# Designing a nanobody against a Myb/SANT-like domain-containing protein

The target is a Myb/SANT-like domain-containing protein from Poaceae.

Target sequence: MDNNSGKGGSTHASWTSAMSSFMLSHLANVVAGGTRTSSGFKAVHLNACARAVNERFNSTLTVEQIKNHLKTWQRKFSKINRLRKVSYAGWDEKNFIITLDDEHYNGYIEDHKADADYFNKPLAHYGNNLYV

Starting nanobody, numbered sequentially along the chain: QVQLVESGGGLVQAGGSLRLSCAASGFTGSINYMAWYRQAPGKEREWVAAIFGKRSTTKYADSVKGRFTISRDNAKNTVYLQMNSLKPEDTAVYYCYVFEGRSYWGQGTQVTVSA

Here is the predicted structure of the unmutated complex.
Amino acid sequence: MDNNSGKGGSTHASWTSAMSSFMLSHLANVVAGGTRTSSGFKAVHLNACARAVNERFNSTLTVEQIKNHLKTWQRKFSKINRLRKVSYAGWDEKNFIITLDDEHYNGYIEDHKADADYFNKPLAHYGNNLYV
Amino acid sequence: QVQLVESGGGLVQAGGSLRLSCAASGFTGSINYMAWYRQAPGKEREWVAAIFGKRSTTKYADSVKGRFTISRDNAKNTVYLQMNSLKPEDTAVYYCYVFEGRSYWGQGTQVTVSA
Repeated sequence: MDNNSGKGGSTHASWTSAMSSFMLSHLANVVAGGTRTSSGFKAVHLNACARAVNERFNSTLTVEQIKNHLKTWQRKFSKINRLRKVSYAGWDEKNFIITLDDEHYNGYIEDHKADADYFNKPLAHYGNNLYV
Repeated sequence: QVQLVESGGGLVQAGGSLRLSCAASGFTGSINYMAWYRQAPGKEREWVAAIFGKRSTTKYADSVKGRFTISRDNAKNTVYLQMNSLKPEDTAVYYCYVFEGRSYWGQGTQVTVSA
């Protein structure tokens, strides 16, 4: 009742891995059903996704929060697809790991520090990649 | 030809320790990427730790950081998982994993942690 900074500062959801997985699976089923347009997801489907996530996880996410989180994962999936093409990289398609020996890994991330966590460990939620 | 053989699993009380081993054979040249996965009953297989490259760089799942240590002996083509401060939640079949052009899996070794 109390915080005059409003719920804005406390309403950016702490997305758990389970919430992200659920959202991505929901939207992947929309794509499988052939209802996605070339410009993205229709509002009716984003609204349905928000309701489903909120019901499942007892949360209060808005459609804008769903859209922003989806955009974040789309950017991550696009980065993964690009990084799979890095020289000397291997791809474990069953476990979603971009493998790179440590010499090439250290050389690459020296100039691409933001990419360090994309190599040599499983890539979360890539099985729901909407752009494969 | 290619073979991954795990050993070292068993029954241990919570707070105890186990050391898993995986002997890899049939690979030409040095193995760059080796890892441990685990699978508890009714759950999906979960990555635990990896060791890669000439300097044996390591990475860990958050759930095991500070408790588990991955290491290897390149002369024996053997990877190890030292598991300390074991919890009942660590109960699983532990699988050795190698990626060398494709995935290779061991048959697994059971780890059971009793309360």

All structures and binding outcomes here come from computational prediction, and none has been measured.

## CDR2 and the target's D102 helix

The first design carries two mutations in the binder's CDR2, A to M at position 50 and R to T at position 55. A50 only grazes the target's N120, while R55 holds the target's D102 through a salt bridge and a backbone hydrogen bond.

Predicted affinity is lower than for the starting nanobody, and no reliable binding pose emerges. Threonine cannot form the salt bridge, and methionine may crowd a small space, but their effects cannot be separated. The starting nanobody remains the running best.

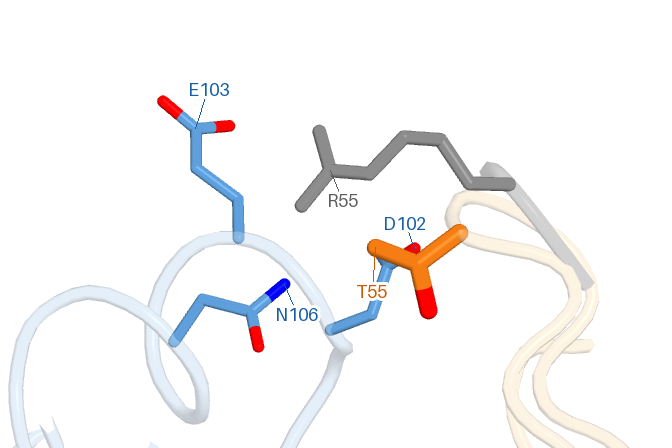
R to T at position 55, overlaid on the earlier pose near target D102, E103 and N106, with the old side chain gray, the new one orange and target residues blue. These views use one predicted model apiece and draw its polar contacts as dashes; a bond that most other predictions lack is treated as absent in the text.

## The face over the target's strands

The next mutation is Y to H at position 97, in CDR3, where the tyrosine hydrogen bonds to the target's D92. It is expected to hurt, and the binder's placement becomes uncertain. Histidine can also donate a hydrogen bond, but it is shorter and may not reach the carboxylate.

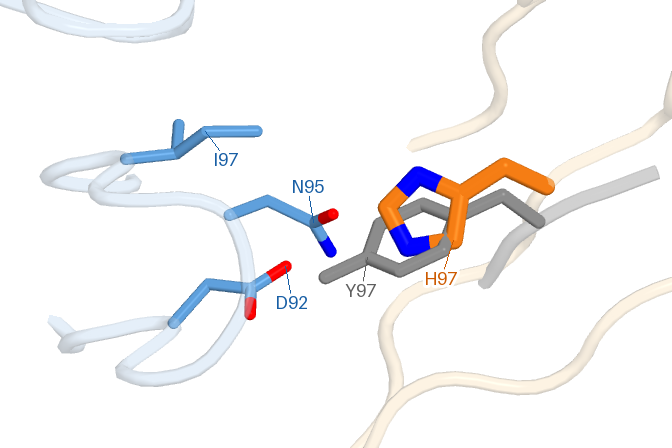
Y to H at position 97, with target D92, N95 and I97.

In CDR1, a design tests Y to D at position 33. Y33 lies against the target's I97, T99 and N120 and hydrogen bonds to the backbone of N120. The mutation is predicted to weaken binding and leaves no dependable pose. A short, charged side chain is probably a poor cover for this partly nonpolar patch.

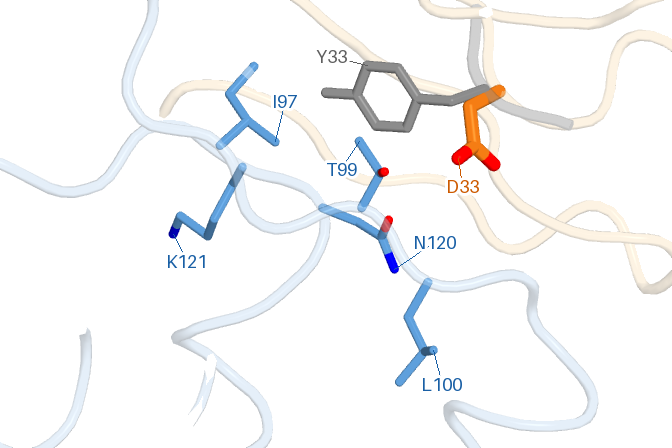
Y to D at position 33, overlaid on the earlier pose with target I97, T99 and N120.

## Neighbours of the target's D102 and D92

Another design combines G to N at position 53 with R to N at position 55. G53 just brushes the target's D102, the residue with which R55 forms its salt bridge and backbone hydrogen bond. The pair gives a predicted loss, without a trustworthy pose. Removing the positive charge could be responsible, as could replacing a glycine that lets the loop turn tightly.

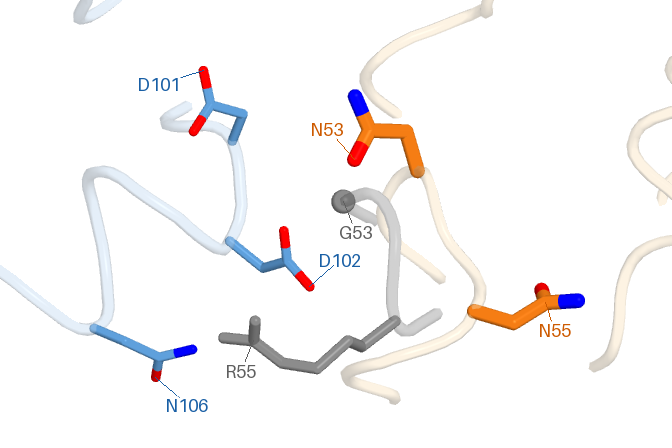
G to N at position 53 and R to N at position 55, overlaid on the earlier pose with target D101, D102 and N106.

Two aromatic residues are enlarged together, Y to W at position 33 and F to W at position 99. Y33 covers the target's I97, T99 and N120, and F99, in CDR3, rests on the target's G90, W91, D92 and T99. Predicted affinity is lower, and the complex cannot be modelled with confidence. Both original rings meet the target's T99, so two larger rings may be too much for the space, though either alone might fit.

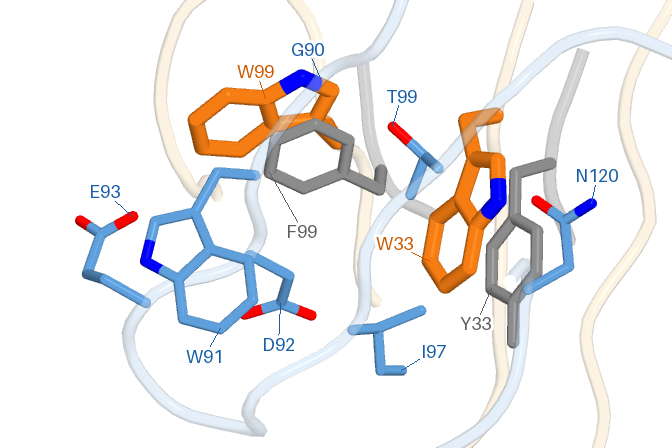
Y to W at position 33 and F to W at position 99, with target W91, D92, I97, T99 and N120.

Next comes S to F at position 56, a CDR2 site that has only glancing contact with the target's D102. Predicted affinity is essentially unchanged. Phenylalanine makes no more contact than serine does, suggesting that the side chain points away from the target. The starting nanobody is still the running best.

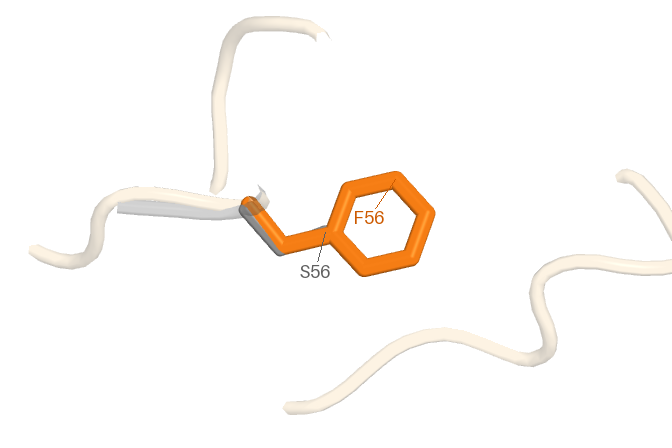
S to F at position 56, with no target residue near enough to be drawn.

In CDR3, the following design makes S to Y at position 103, replacing a serine that hydrogen bonds to the target's D92. This is predicted to strengthen binding, and the design becomes the running best. Y103 gives up that hydrogen bond and instead lies against the target's D92 and K94. Aromatic rings sit well along the hydrocarbon part of a lysine, so the broader contact probably outweighs the lost bond.

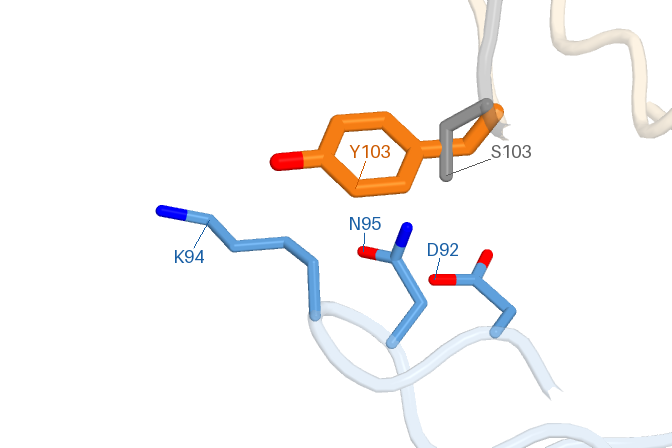
S to Y at position 103, with target D92, K94 and N95.

## The surface around the target's N120 and Y105

With Y103 in place, the next mutation is Y to F at position 33. It removes just the hydroxyl from the residue that covers the target's I97, T99 and N120 and bonds to the N120 backbone. The predicted loss is large, and no convincing pose remains. In this background, the hydrogen bond appears to help hold the binder in position.

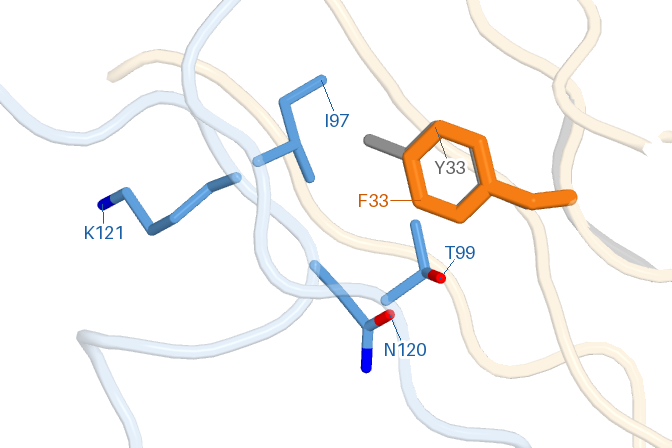
Y to F at position 33, overlaid on the earlier pose with target I97, T99 and N120.

The same running best now receives Y to F at position 33 together with T to L at position 57. Y33 has the contacts just described, and T57, in CDR2, scarcely reaches the target's D102. Predicted affinity is higher, so both mutations are carried forward.

F33 keeps the ring's contacts without the hydrogen bond, and L57 settles against the target's D102 and Y105. Elsewhere, the binder's Y97 gains a hydrogen bond to the target's N95, while its Y103 slips off the target's D92. This design differs from the previous one only at position 57, so leucine accounts for the recovery, plausibly by adding enough packing to make the hydroxyl dispensable. Whether F33 is preferable to Y33 once L57 is present remains untested.

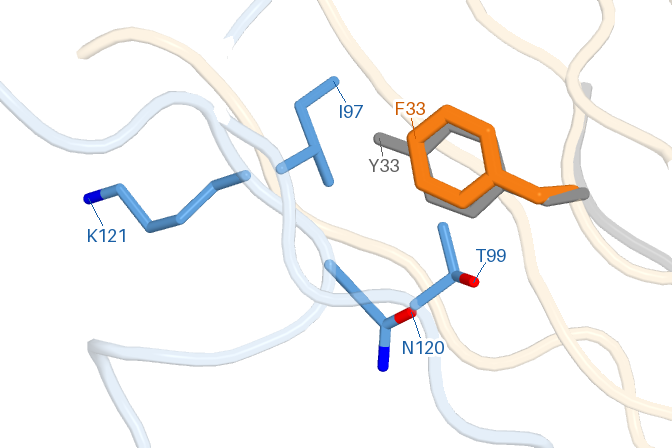
Y to F at position 33, with target I97, T99, N120 and K121.

Also in CDR2, a design tests K to L at position 59. K59 hydrogen bonds to the target's Y105 and to the backbone of A116 and F119, and it leans on the target's K121. The mutation is expected to hurt badly, and the binder has no well-defined pose. Leucine offers no hydrogen bond donor, so it probably leaves these polar groups without a partner.

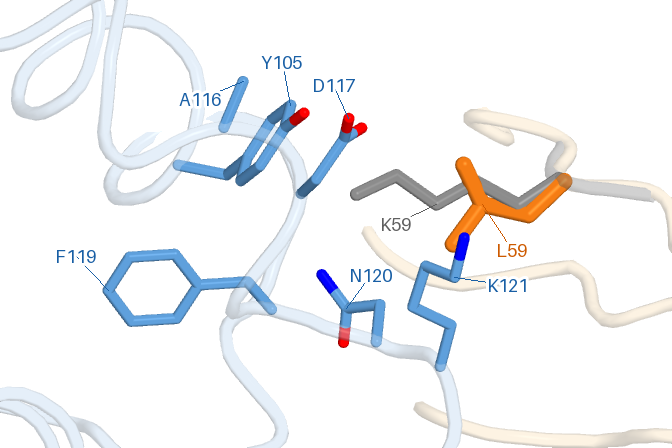
K to L at position 59, overlaid on the earlier pose with target Y105, A116, F119 and K121.

## CDR2 against the target's helices

The next mutation is R to K at position 55. In the running best, R55 presses against the target's D102 and makes a backbone hydrogen bond with it, but no longer shows the salt bridge. The result is a predicted gain, and K55 is kept. Its contacts match those of arginine and so do not explain the difference. Lysine may simply retain a useful positive charge with less bulk.

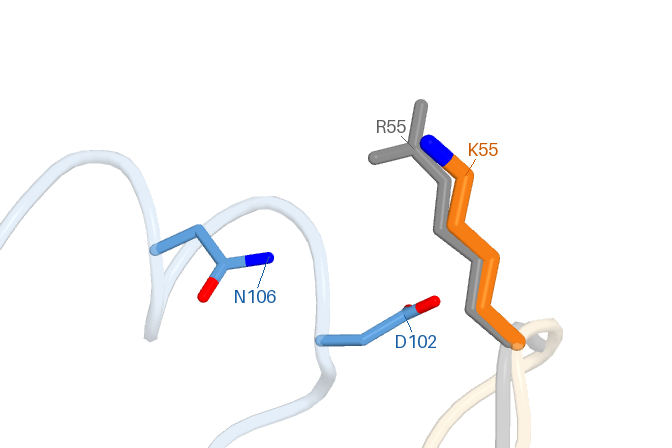
R to K at position 55, with target D102 and N106.

The reverse exchange follows, K to R at position 59, where lysine bonds to the target's Y105 and the A116 and F119 backbone and packs against Y105 and K121. Predicted affinity is lower, and the running best keeps K59.

R59 preserves the hydrogen bonds, adds a salt bridge to the target's D117 and touches N120. However, it no longer packs against Y105, and the binder's framework residue Y37 loses contact with the target's N95. The larger side chain may disturb the fit by more than the salt bridge repays.

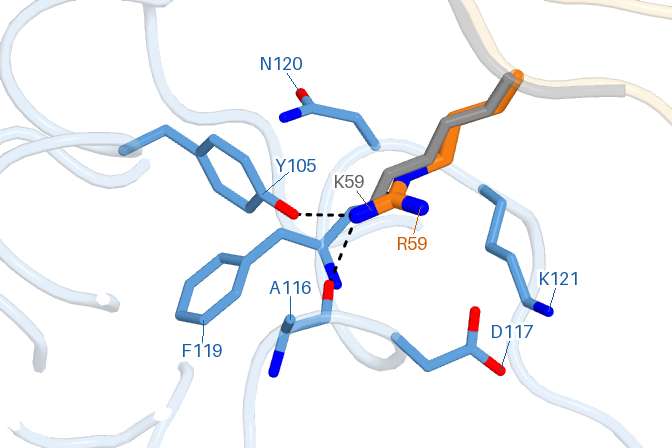
K to R at position 59, with target Y105, A116, D117, F119, N120 and K121.

## Loop positions across the interface

In CDR3, a design makes E to D at position 100, a residue with no persistent target contact. The mutation is predicted to strengthen binding and joins the running best. D100 makes no lasting contact either, but the binder's Y103 regains its packing on the target's D92, while its Y97 stops packing against N95. The effect is probably indirect, perhaps through the shape of the loop.

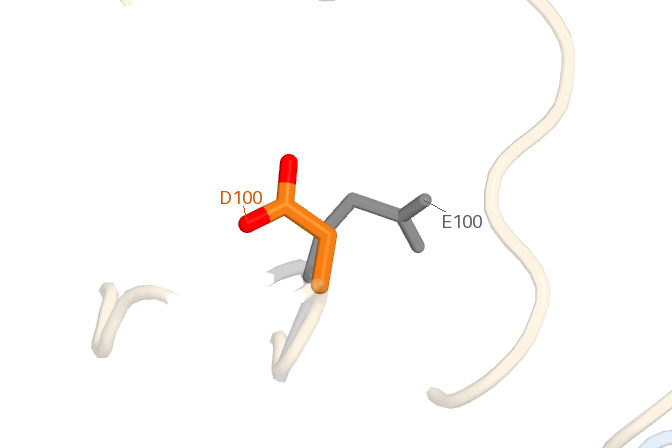
E to D at position 100, with no target residue near enough to be drawn.

Back in CDR1, the mutation is F to S at position 33, where the ring covers the target's I97, T99 and N120. Predicted affinity is much lower. S33 makes no steady contact and the pose shifts, separating the binder's N32 from the target's D101 and its F99 from the target's T99. The ring therefore seems to support neighbouring contacts as well as its own.

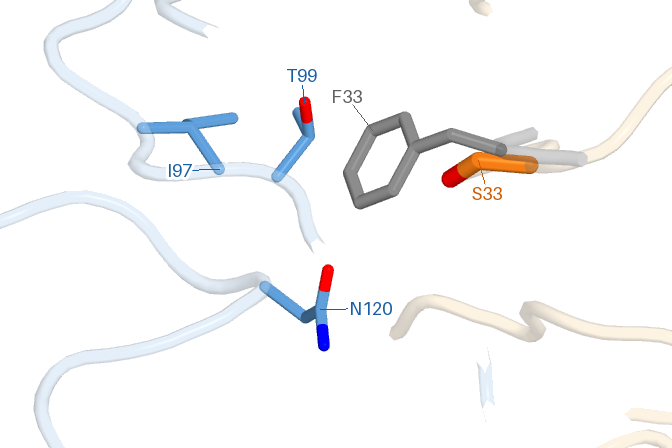
F to S at position 33, with target I97, T99 and N120.

A further design tests K to L at position 55, where lysine rests against the target's D102 and shares a backbone hydrogen bond with it. This brings a large predicted loss. L55 keeps both contacts, and the only one lost is between the binder's K59 and the target's K121, which hardly explains so large an effect. Attraction between a positive charge and the acidic D102 may matter even without a salt bridge, consistent with the predicted losses for the designs containing T55 or N55.

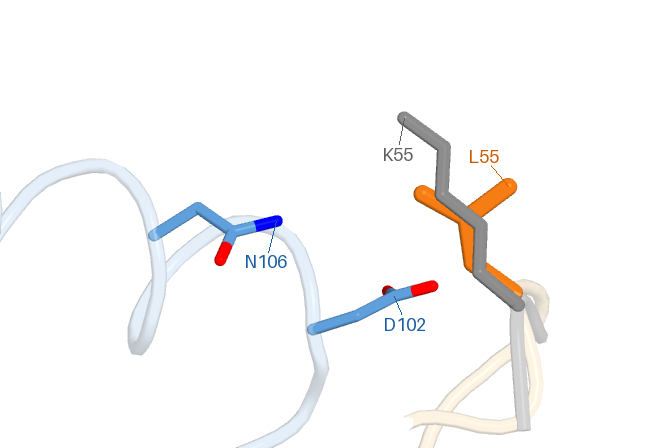
K to L at position 55, with target D102 and N106.

## What the target favors

The best design overall carries Y to F at position 33, R to K at position 55, T to L at position 57, E to D at position 100 and S to Y at position 103. Its predicted affinity is far higher than that of the starting nanobody, and its interface is modelled with confidence.

Final sequence: QVQLVESGGGLVQAGGSLRLSCAASGFTGSINFMAWYRQAPGKEREWVAAIFGKKSLTKYADSVKGRFTISRDNAKNTVYLQMNSLKPEDTAVYYCYVFDGRYYWGQGTQVTVSA

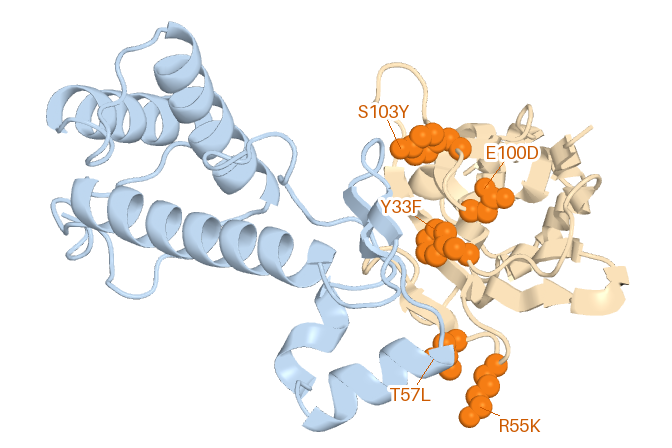
The whole final complex, with the target pale blue, the binder pale orange and side chains that differ from the start shown as orange spheres.

Over the target's strands and adjoining loops, the predictions favor aromatic side chains. Binder position 33 needs a ring over the target's I97, T99 and N120, with phenylalanine succeeding only alongside L57. Around the target's D92, they favor Y97 for hydrogen bonding and Y103 for packing that extends to K94, with F99 retained and the shorter acid D100 beside it.

Against the target's helices, they favor lysine at binder position 55 near D102, leucine at 57 against D102 and Y105, and lysine at 59 bonding to Y105 and the A116 and F119 backbone. The binder's N32, W47, F52 and K54 also contact the target, but alternatives are untested.

The predictions argue against serine or aspartate at binder position 33, histidine at 97, paired tryptophans at 33 and 99, loss of the positive charge at 55 or 59, and the bulkier arginine at 59. Phenylalanine at 56, where it finds almost nothing to touch, offers no predicted benefit.